# Mutations at a nanobody interface with a PilZ domain-containing protein

The surface covered by the binder was a set of β-strands and their neighbouring loops, where aliphatic side chains and tryptophans lay among charged residues. It belonged to the target, a PilZ domain-containing protein from Gammaproteobacteria. The binder was a nanobody (VHH), whose antigen-binding loops are CDR1, CDR2 and CDR3.

Target sequence: MTHNCSKEHDRELERHIINGDVDVYDSLRDMYVGRLVNIHTQGLMVMGDLSLEEDRLYTLDLHLPEPVNDQMVIHLGVDCLWTREADLAGKYWIGFSIIDASSQALQSIQALVERLGESY

Starting nanobody: QVQLQESGGGLVQAGGSLRLSCAASGSTSRIIAMGWYRQAPGKEREFVAGITHDGSTFYADSVKGRFTISRDNDTVYLQMNSLKPEDTAVYYCAAVVRGSSISYPPITYWGQGTQVTVSS

Computed backbone of the complex, before any changes:
Amino acid sequence: MTHNCSKEHDRELERHIINGDVDVYDSLRDMYVGRLVNIHTQGLMVMGDLSLEEDRLYTLDLHLPEPVNDQMVIHLGVDCLWTREADLAGKYWIGFSIIDASSQALQSIQALVERLGESY
Amino acid sequence: QVQLQESGGGLVQAGGSLRLSCAASGSTSRIIAMGWYRQAPGKEREFVAGITHDGSTFYADSVKGRFTISRDNDTVYLQMNSLKPEDTAVYYCAAVVRGSSISYPPITYWGQGTQVTVSS
């Protein structure tokens, strides 16, 4: 999620803002999980309509609204760390630890973090 | 810590309008959503409206078409039109704040509330 943010690093190096939502799917179950809220190389947070089981492994596909390092999809193996009801009429916040990602996926995550300007 | 200060409540005739404001201060860089809840005497607190950091909005069915939520930086607004006596309640601002690492689920911070009274 981004809003207009005037950052020195964005002005000096790159002025790429990822436009649009990053949709997150459970690739093994072919199910929509939700919208990406936050990401870094060690984990991500998603807002979705369904709760997931904590301490369970999932395979996620992150569908980018525009290419990052010539990739439109990032494939991740994750552990669901926690779920919380979002206090937004039936939405959930879901936190994942990234436990399996290719070097290309990690590079794409790093590029996405730099473009969004949202990191831990 | 995030602190929330509501303003804009008051007494208004049925059919009138009010605009609520909620300014967030403190460690606001991790706010991922803000919103409004209300509680009428003898009733449970209920969701009214919410807005995510990326600008997505959500409304309770009872207020759709009459209330509009918006955000400017760390201040969220609730424009309340066509007010009815059943809208009488204490309105609470809420901010959902992500943790400093993915290991921690988000925490919701609450304002102290502002009274809205709609007379017939």

Numbering runs sequentially along each chain and follows no antibody scheme. Every effect reported here came from a computed assessment of a predicted interface, so neither structures nor outcomes were measured. Each design was built on, and compared with, the best one so far, called the template.

## 1. I32R and Y104F

For I32R with Y104F, predicted binding was much lower. In the template, CDR1 residue I32 rested on target V37 and W93, while CDR3 residue Y104 only grazed target W82. The mutant could not be placed reliably. A charge on a hydrophobic patch was a plausible cause, although this design did not separate the mutations.

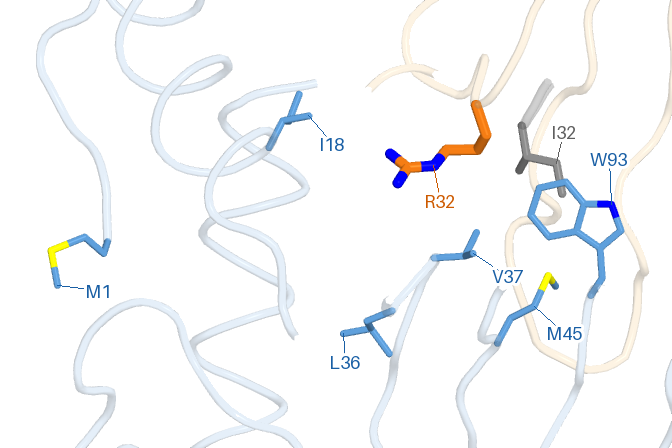
I32R near target V37, M45 and W93, with the old side chain gray, the new one orange and target residues blue. The close-ups each come from a single predicted structure, whose polar contacts are dashed; the text follows the consensus of the predictions, so the two can differ.

## 2. I102L and P105G

In silico, I102L with P105G sharply lowered affinity. In CDR3, I102 had nestled against target residues including G43, L44 and L81, its backbone hydrogen-bonded to target W82, and P105 had lain against target W82 and R84. No trustworthy pose remained to show which change mattered.

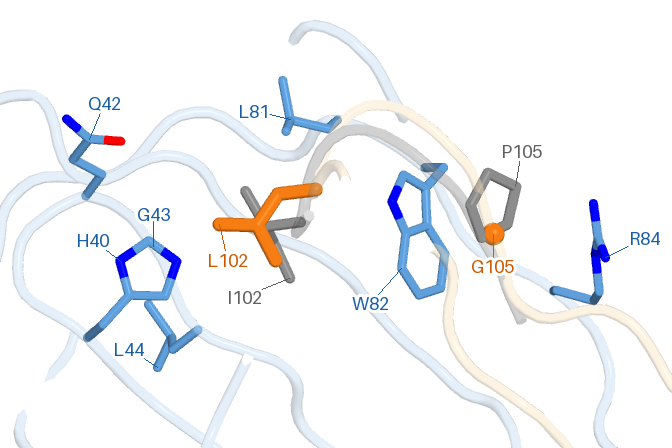
I102L and P105G beside target G43, L44, L81, W82 and R84.

## 3. D54G

One change was made to CDR2, D54G, and the predicted outcome was a steep decline in binding. Binder D54 had formed a salt bridge with target R35, despite lying near the like-charged target D21. Glycine merely brushed target I17 and N19. The lost bridge apparently outweighed both the relief of repulsion and a new bridge between binder R30 and target E12.

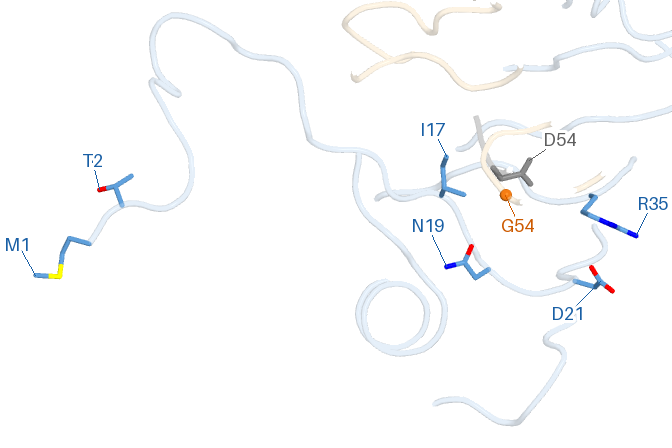
D54G among target I17, N19, D21 and R35.

## 4. V96Y and P105E

For V96Y with P105E, modelled binding was far lower. These CDR3 positions had each met a target tryptophan, V96 at W93 and P105 at W82. Crowding by tyrosine or loss of proline's rigidity could have been responsible, but the mutant's placement was too uncertain to tell.

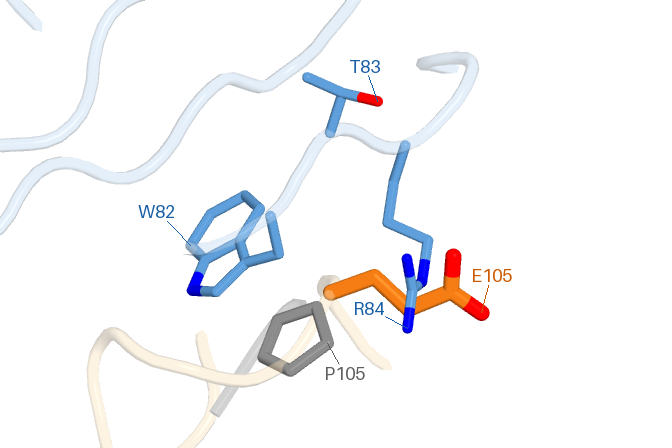
P105E near target W82, T83 and R84, with the variant laid onto the earlier design's pose.

## 5. R98P

In silico, R98P raised affinity. CDR3 residue R98 had leaned on target Y120, whereas proline lightly touched target R15, N38 and M45. Binder H53 gained packing with target V37 and a hydrogen bond to the target I18 backbone, and binder I32 reached target M45, although binder I102 lost target G43 and M45. Proline may have helped by stiffening the loop or by removing a positive charge near target R15. This design became the template.

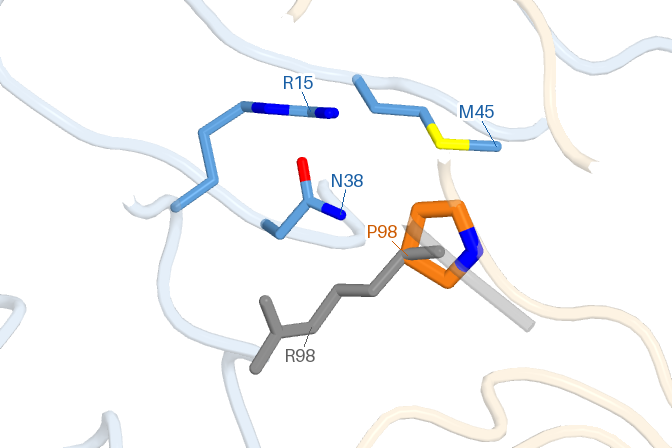
R98P near target R15, N38 and M45, with the old binder laid onto the new pose.

## 6. P106Y

CDR3 received P106Y, and the computed outcome was a large decline in binding. The proline had fitted against target M45, W82 and W93, and no dependable pose emerged with tyrosine. The space there probably suited a compact ring better than a bulky one.

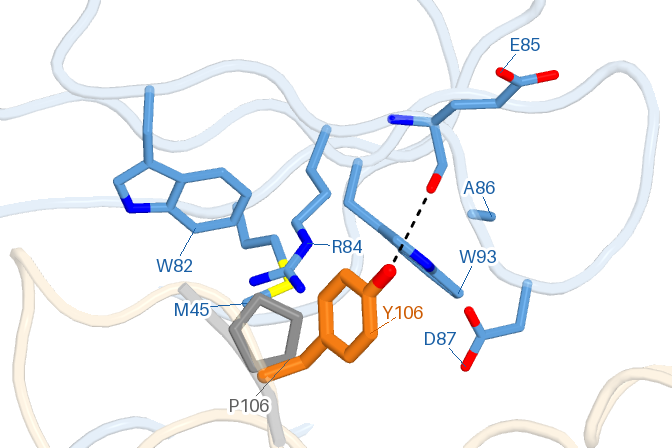
P106Y beside target M45, W82, R84 and W93.

## 7. Y104F

For Y104F, predicted binding was roughly steady. Either ring only skimmed target W82, so the hydroxyl appeared dispensable. This pointed to I32R as the likelier source of harm in the first design, albeit on a different template. Y104F was not retained.

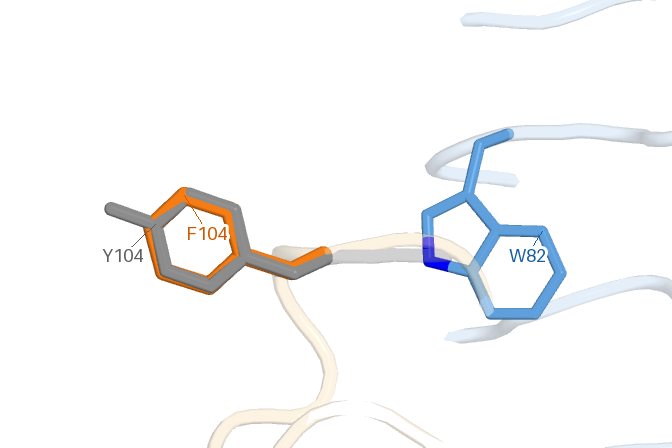
Y104F next to target W82.

## 8. I102P

In silico, I102P lowered affinity. Proline preserved the backbone hydrogen bond to target W82 but gave up isoleucine's packing with target R15, L44 and L81. Binder H53 also lost its bond to target I18. The position seemed to need a projecting aliphatic side chain as well as its backbone contact.

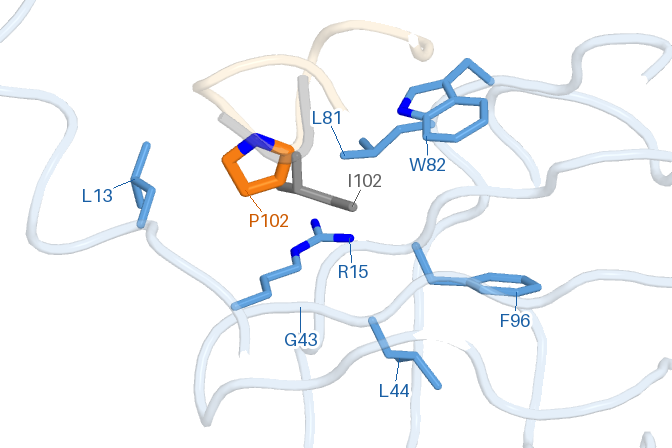
I102P among target R15, L44, L81 and W82.

## 9. P105I

The binder was given P105I, and the predicted outcome was a decline in binding. Isoleucine still met target W82 and R84, but nearby contacts shifted. Binder G99 and I102 let go of target R15, while binder Y104 took it up and binder S103 gained a backbone bond to target W82. Proline's value may therefore have lain in shaping CDR3.

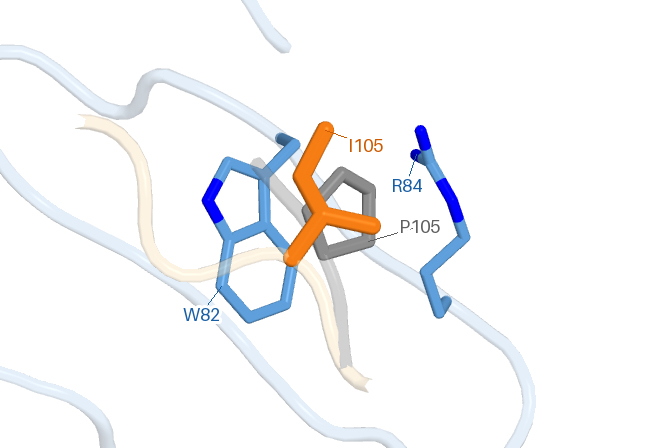
P105I against target W82 and R84.

## 10. G99E and P105H

For G99E with P105H, computed binding was much lower. Binder G99 had made a backbone hydrogen bond to target R15, whereas glutamate found no lasting partner. Histidine kept proline's contact with target W82 but lost target R84. Glycine and proline both have unusual backbone preferences, so either replacement could have distorted the loop.

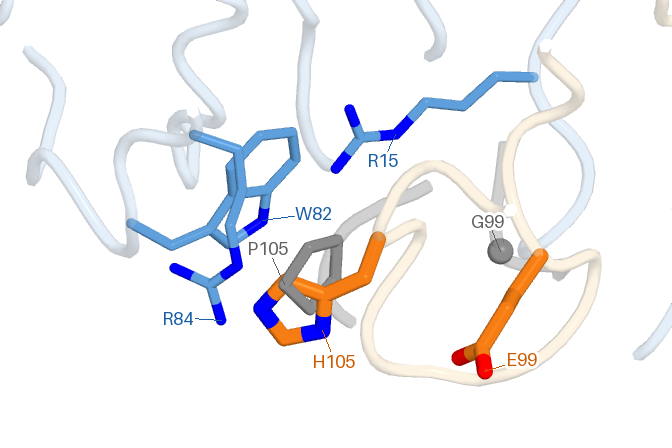
G99E and P105H with target R15, W82 and R84.

## 11. S103P and Y104D

In silico, S103P with Y104D greatly reduced affinity. Both CDR3 positions had been marginal contacts. Proline added packing with target L81 and a backbone bond to target W82, which aspartate scarcely reached. However, binder I32 lost target M45, and binder H53 lost target I18 and V37. Local gains in CDR3 seemingly came at the expense of the other loops.

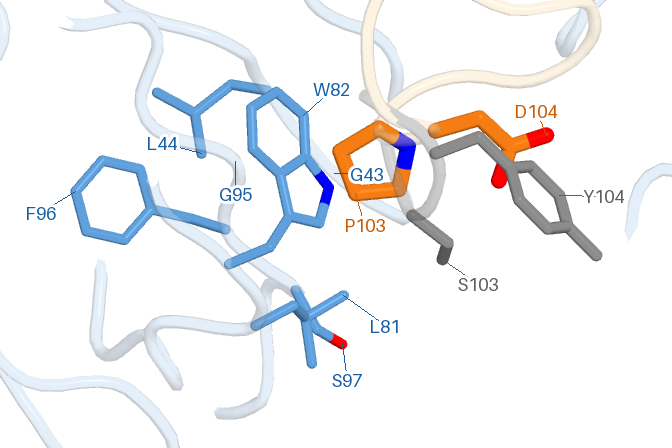
S103P and Y104D near target L81 and W82, with the old binder laid onto the new pose.

## 12. D54Y

D54Y was introduced into CDR2, and modelled binding declined. Tyrosine lay against target R35 but could not replace the salt bridge. Together with D54G, this suggested that a negative charge here was worthwhile, even close to target D21.

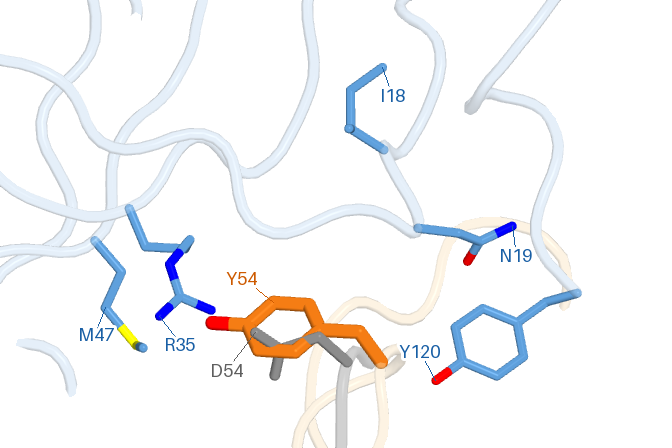
D54Y near target N19, R35 and M47.

## 13. M34R and H53F

For M34R with H53F, predicted binding was higher. Binder position 34, in CDR1, had no persistent target contact before or after. In CDR2, H53 had touched target I17 and V37 and bonded to the target I18 backbone. Phenylalanine surrendered that bond but extended the packing to target R35, L36 and M47. Broader nonpolar contact was the likelier explanation, though neither mutation was tested alone. Both entered the template.

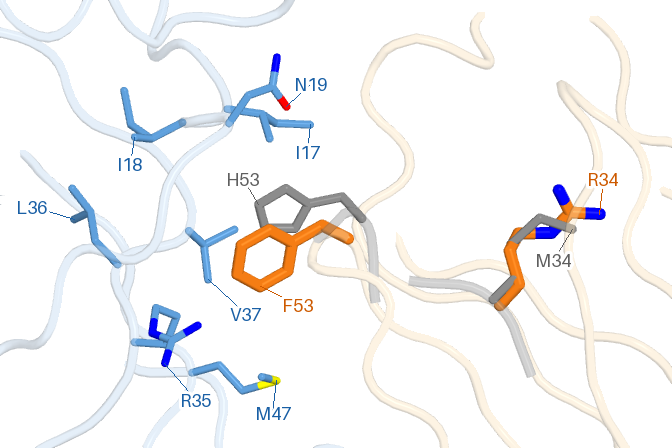
H53F and M34R, with target I17, R35, L36, V37 and M47.

## 14. G99D and S101T

In silico, G99D with S101T left affinity essentially unaltered. Aspartate kept glycine's backbone hydrogen bond to target R15, and threonine added another where serine had made only glancing contact. Such bonds need no particular side chain, which may explain the tolerance, but the extra one brought no evident benefit. The template was unchanged.

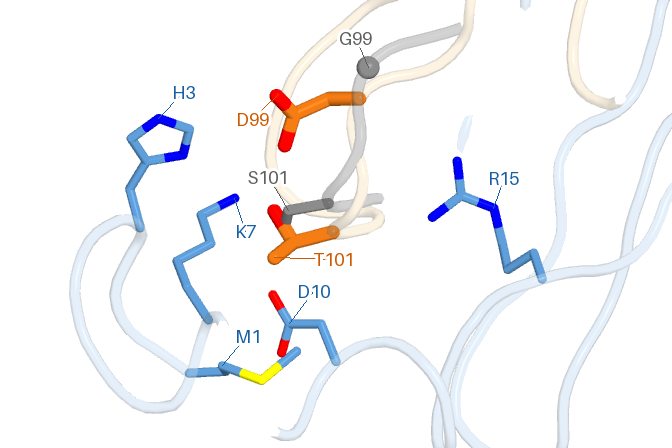
G99D and S101T near target K7, D10 and R15.

## 15. F58E and P106F

Two changes were made, F58E and P106F, and the predicted outcome was a severe decline in binding. In CDR2, glutamate retained F58's contact with target A89 but lost target K91. Binder F106 kept proline's partners and added target R84, yet binder V96 left target W93 and binder D54 lost its bridge to target R35. As with P106Y, an aromatic ring may have crowded the interface, although F58E could have contributed.

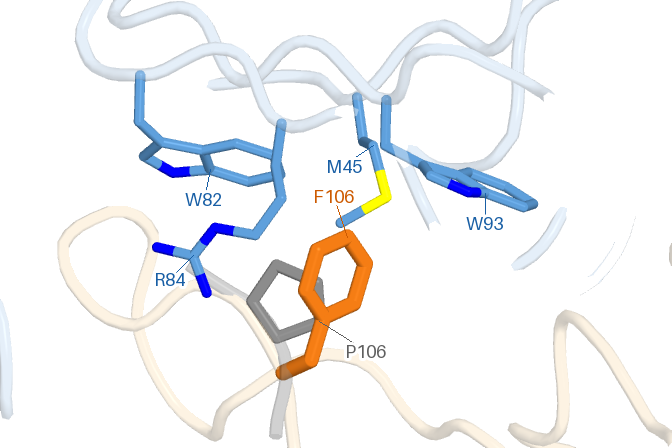
P106F among target M45, W82, R84 and W93.

## 16. P98F and I102L

For P98F with I102L, computed binding was higher. Where proline had made only faint contacts, phenylalanine settled against target R15, I17, N38 and M45. Leucine preserved most of isoleucine's contacts, including the backbone bond to target W82, but lost target L44. The aromatic ring plausibly filled unused space, taking over target M45 from binder I32 and P106, though its effect was not isolated. Both mutations were carried forward.

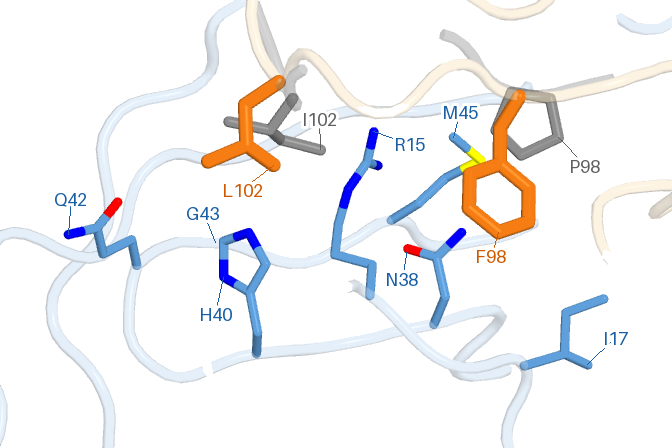
P98F and I102L with target R15, I17, N38, G43 and M45.

## 17. S100I

In silico, S100I did not appreciably alter affinity. This CDR3 serine had hardly reached target R15, and isoleucine instead rested on target E12. A hydrophobic side chain probably gained little from a charged partner. The mutation was not kept.

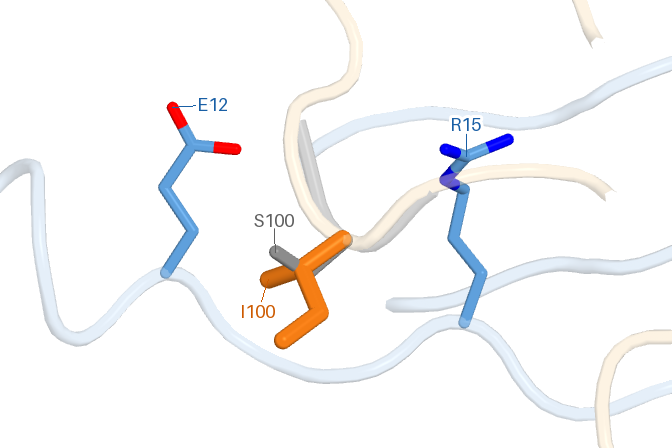
S100I near target E12 and R15.

## 18. Y104E and P105G

CDR3 was changed by Y104E and P105G, and the modelled outcome was a large decline in binding. Binder position 104 remained peripheral, while glycine kept only a trace of proline's contact with target W82 and R84. Binder V96 also lost target W93, and binder F98 lost target N38. A looser loop would fit the other replacements of P105, although the added charge could not be excluded as a cause.

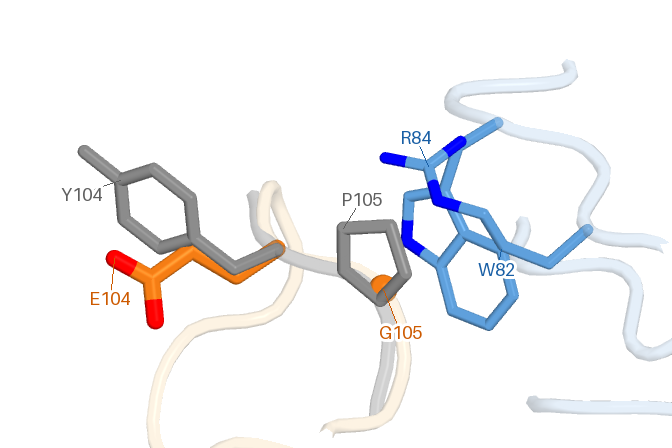
Y104E and P105G beside target W82 and R84.

## The resulting interface

The best design overall was design 16, which carried M34R, H53F, R98F (by way of proline) and I102L. It was predicted to bind far better than the starting nanobody, and its interface was modelled with confidence.

Final sequence: QVQLQESGGGLVQAGGSLRLSCAASGSTSRIIARGWYRQAPGKEREFVAGITFDGSTFYADSVKGRFTISRDNDTVYLQMNSLKPEDTAVYYCAAVVFGSSLSYPPITYWGQGTQVTVSS

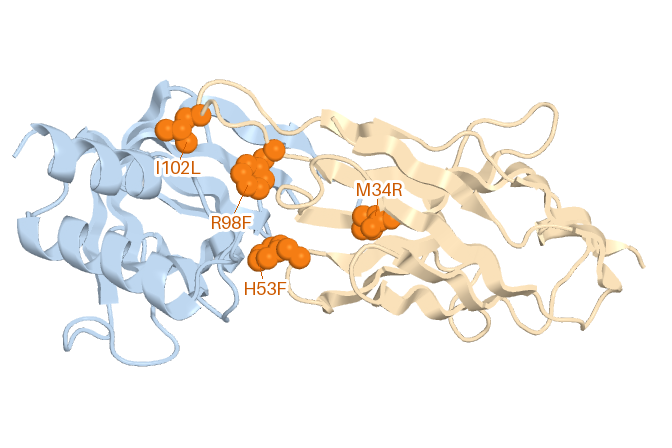
The final complex, with the target pale blue, the binder pale orange and side chains that differ from the start as orange spheres.

The predictions favored broad nonpolar coverage of the target's strands. Phenylalanine suited binder position 53, over target I17, V37 and M47, and binder position 98, against target R15, I17, N38 and M45, although each arrived with a second mutation. Binder position 102 accommodated isoleucine or leucine beside target L81, with its backbone bonded to target W82. Around target W82 and W93, the best models retained the binder's compact I32, A33, V96, P105 and P106. They also favored aspartate at binder position 54, paired with target R35.

The computed results argued against removing that acid, replacing binder P105, putting an aromatic ring at binder position 106 or putting proline at 102. Arginine at binder position 32 and tyrosine at 96 were suspect on weaker evidence, as was an acid at 104, since all appeared only in paired mutations. The tolerated changes at binder positions 99 to 101 offered no predicted gain, and new contacts did not pay when they cost the salt bridge or the packing on target W93.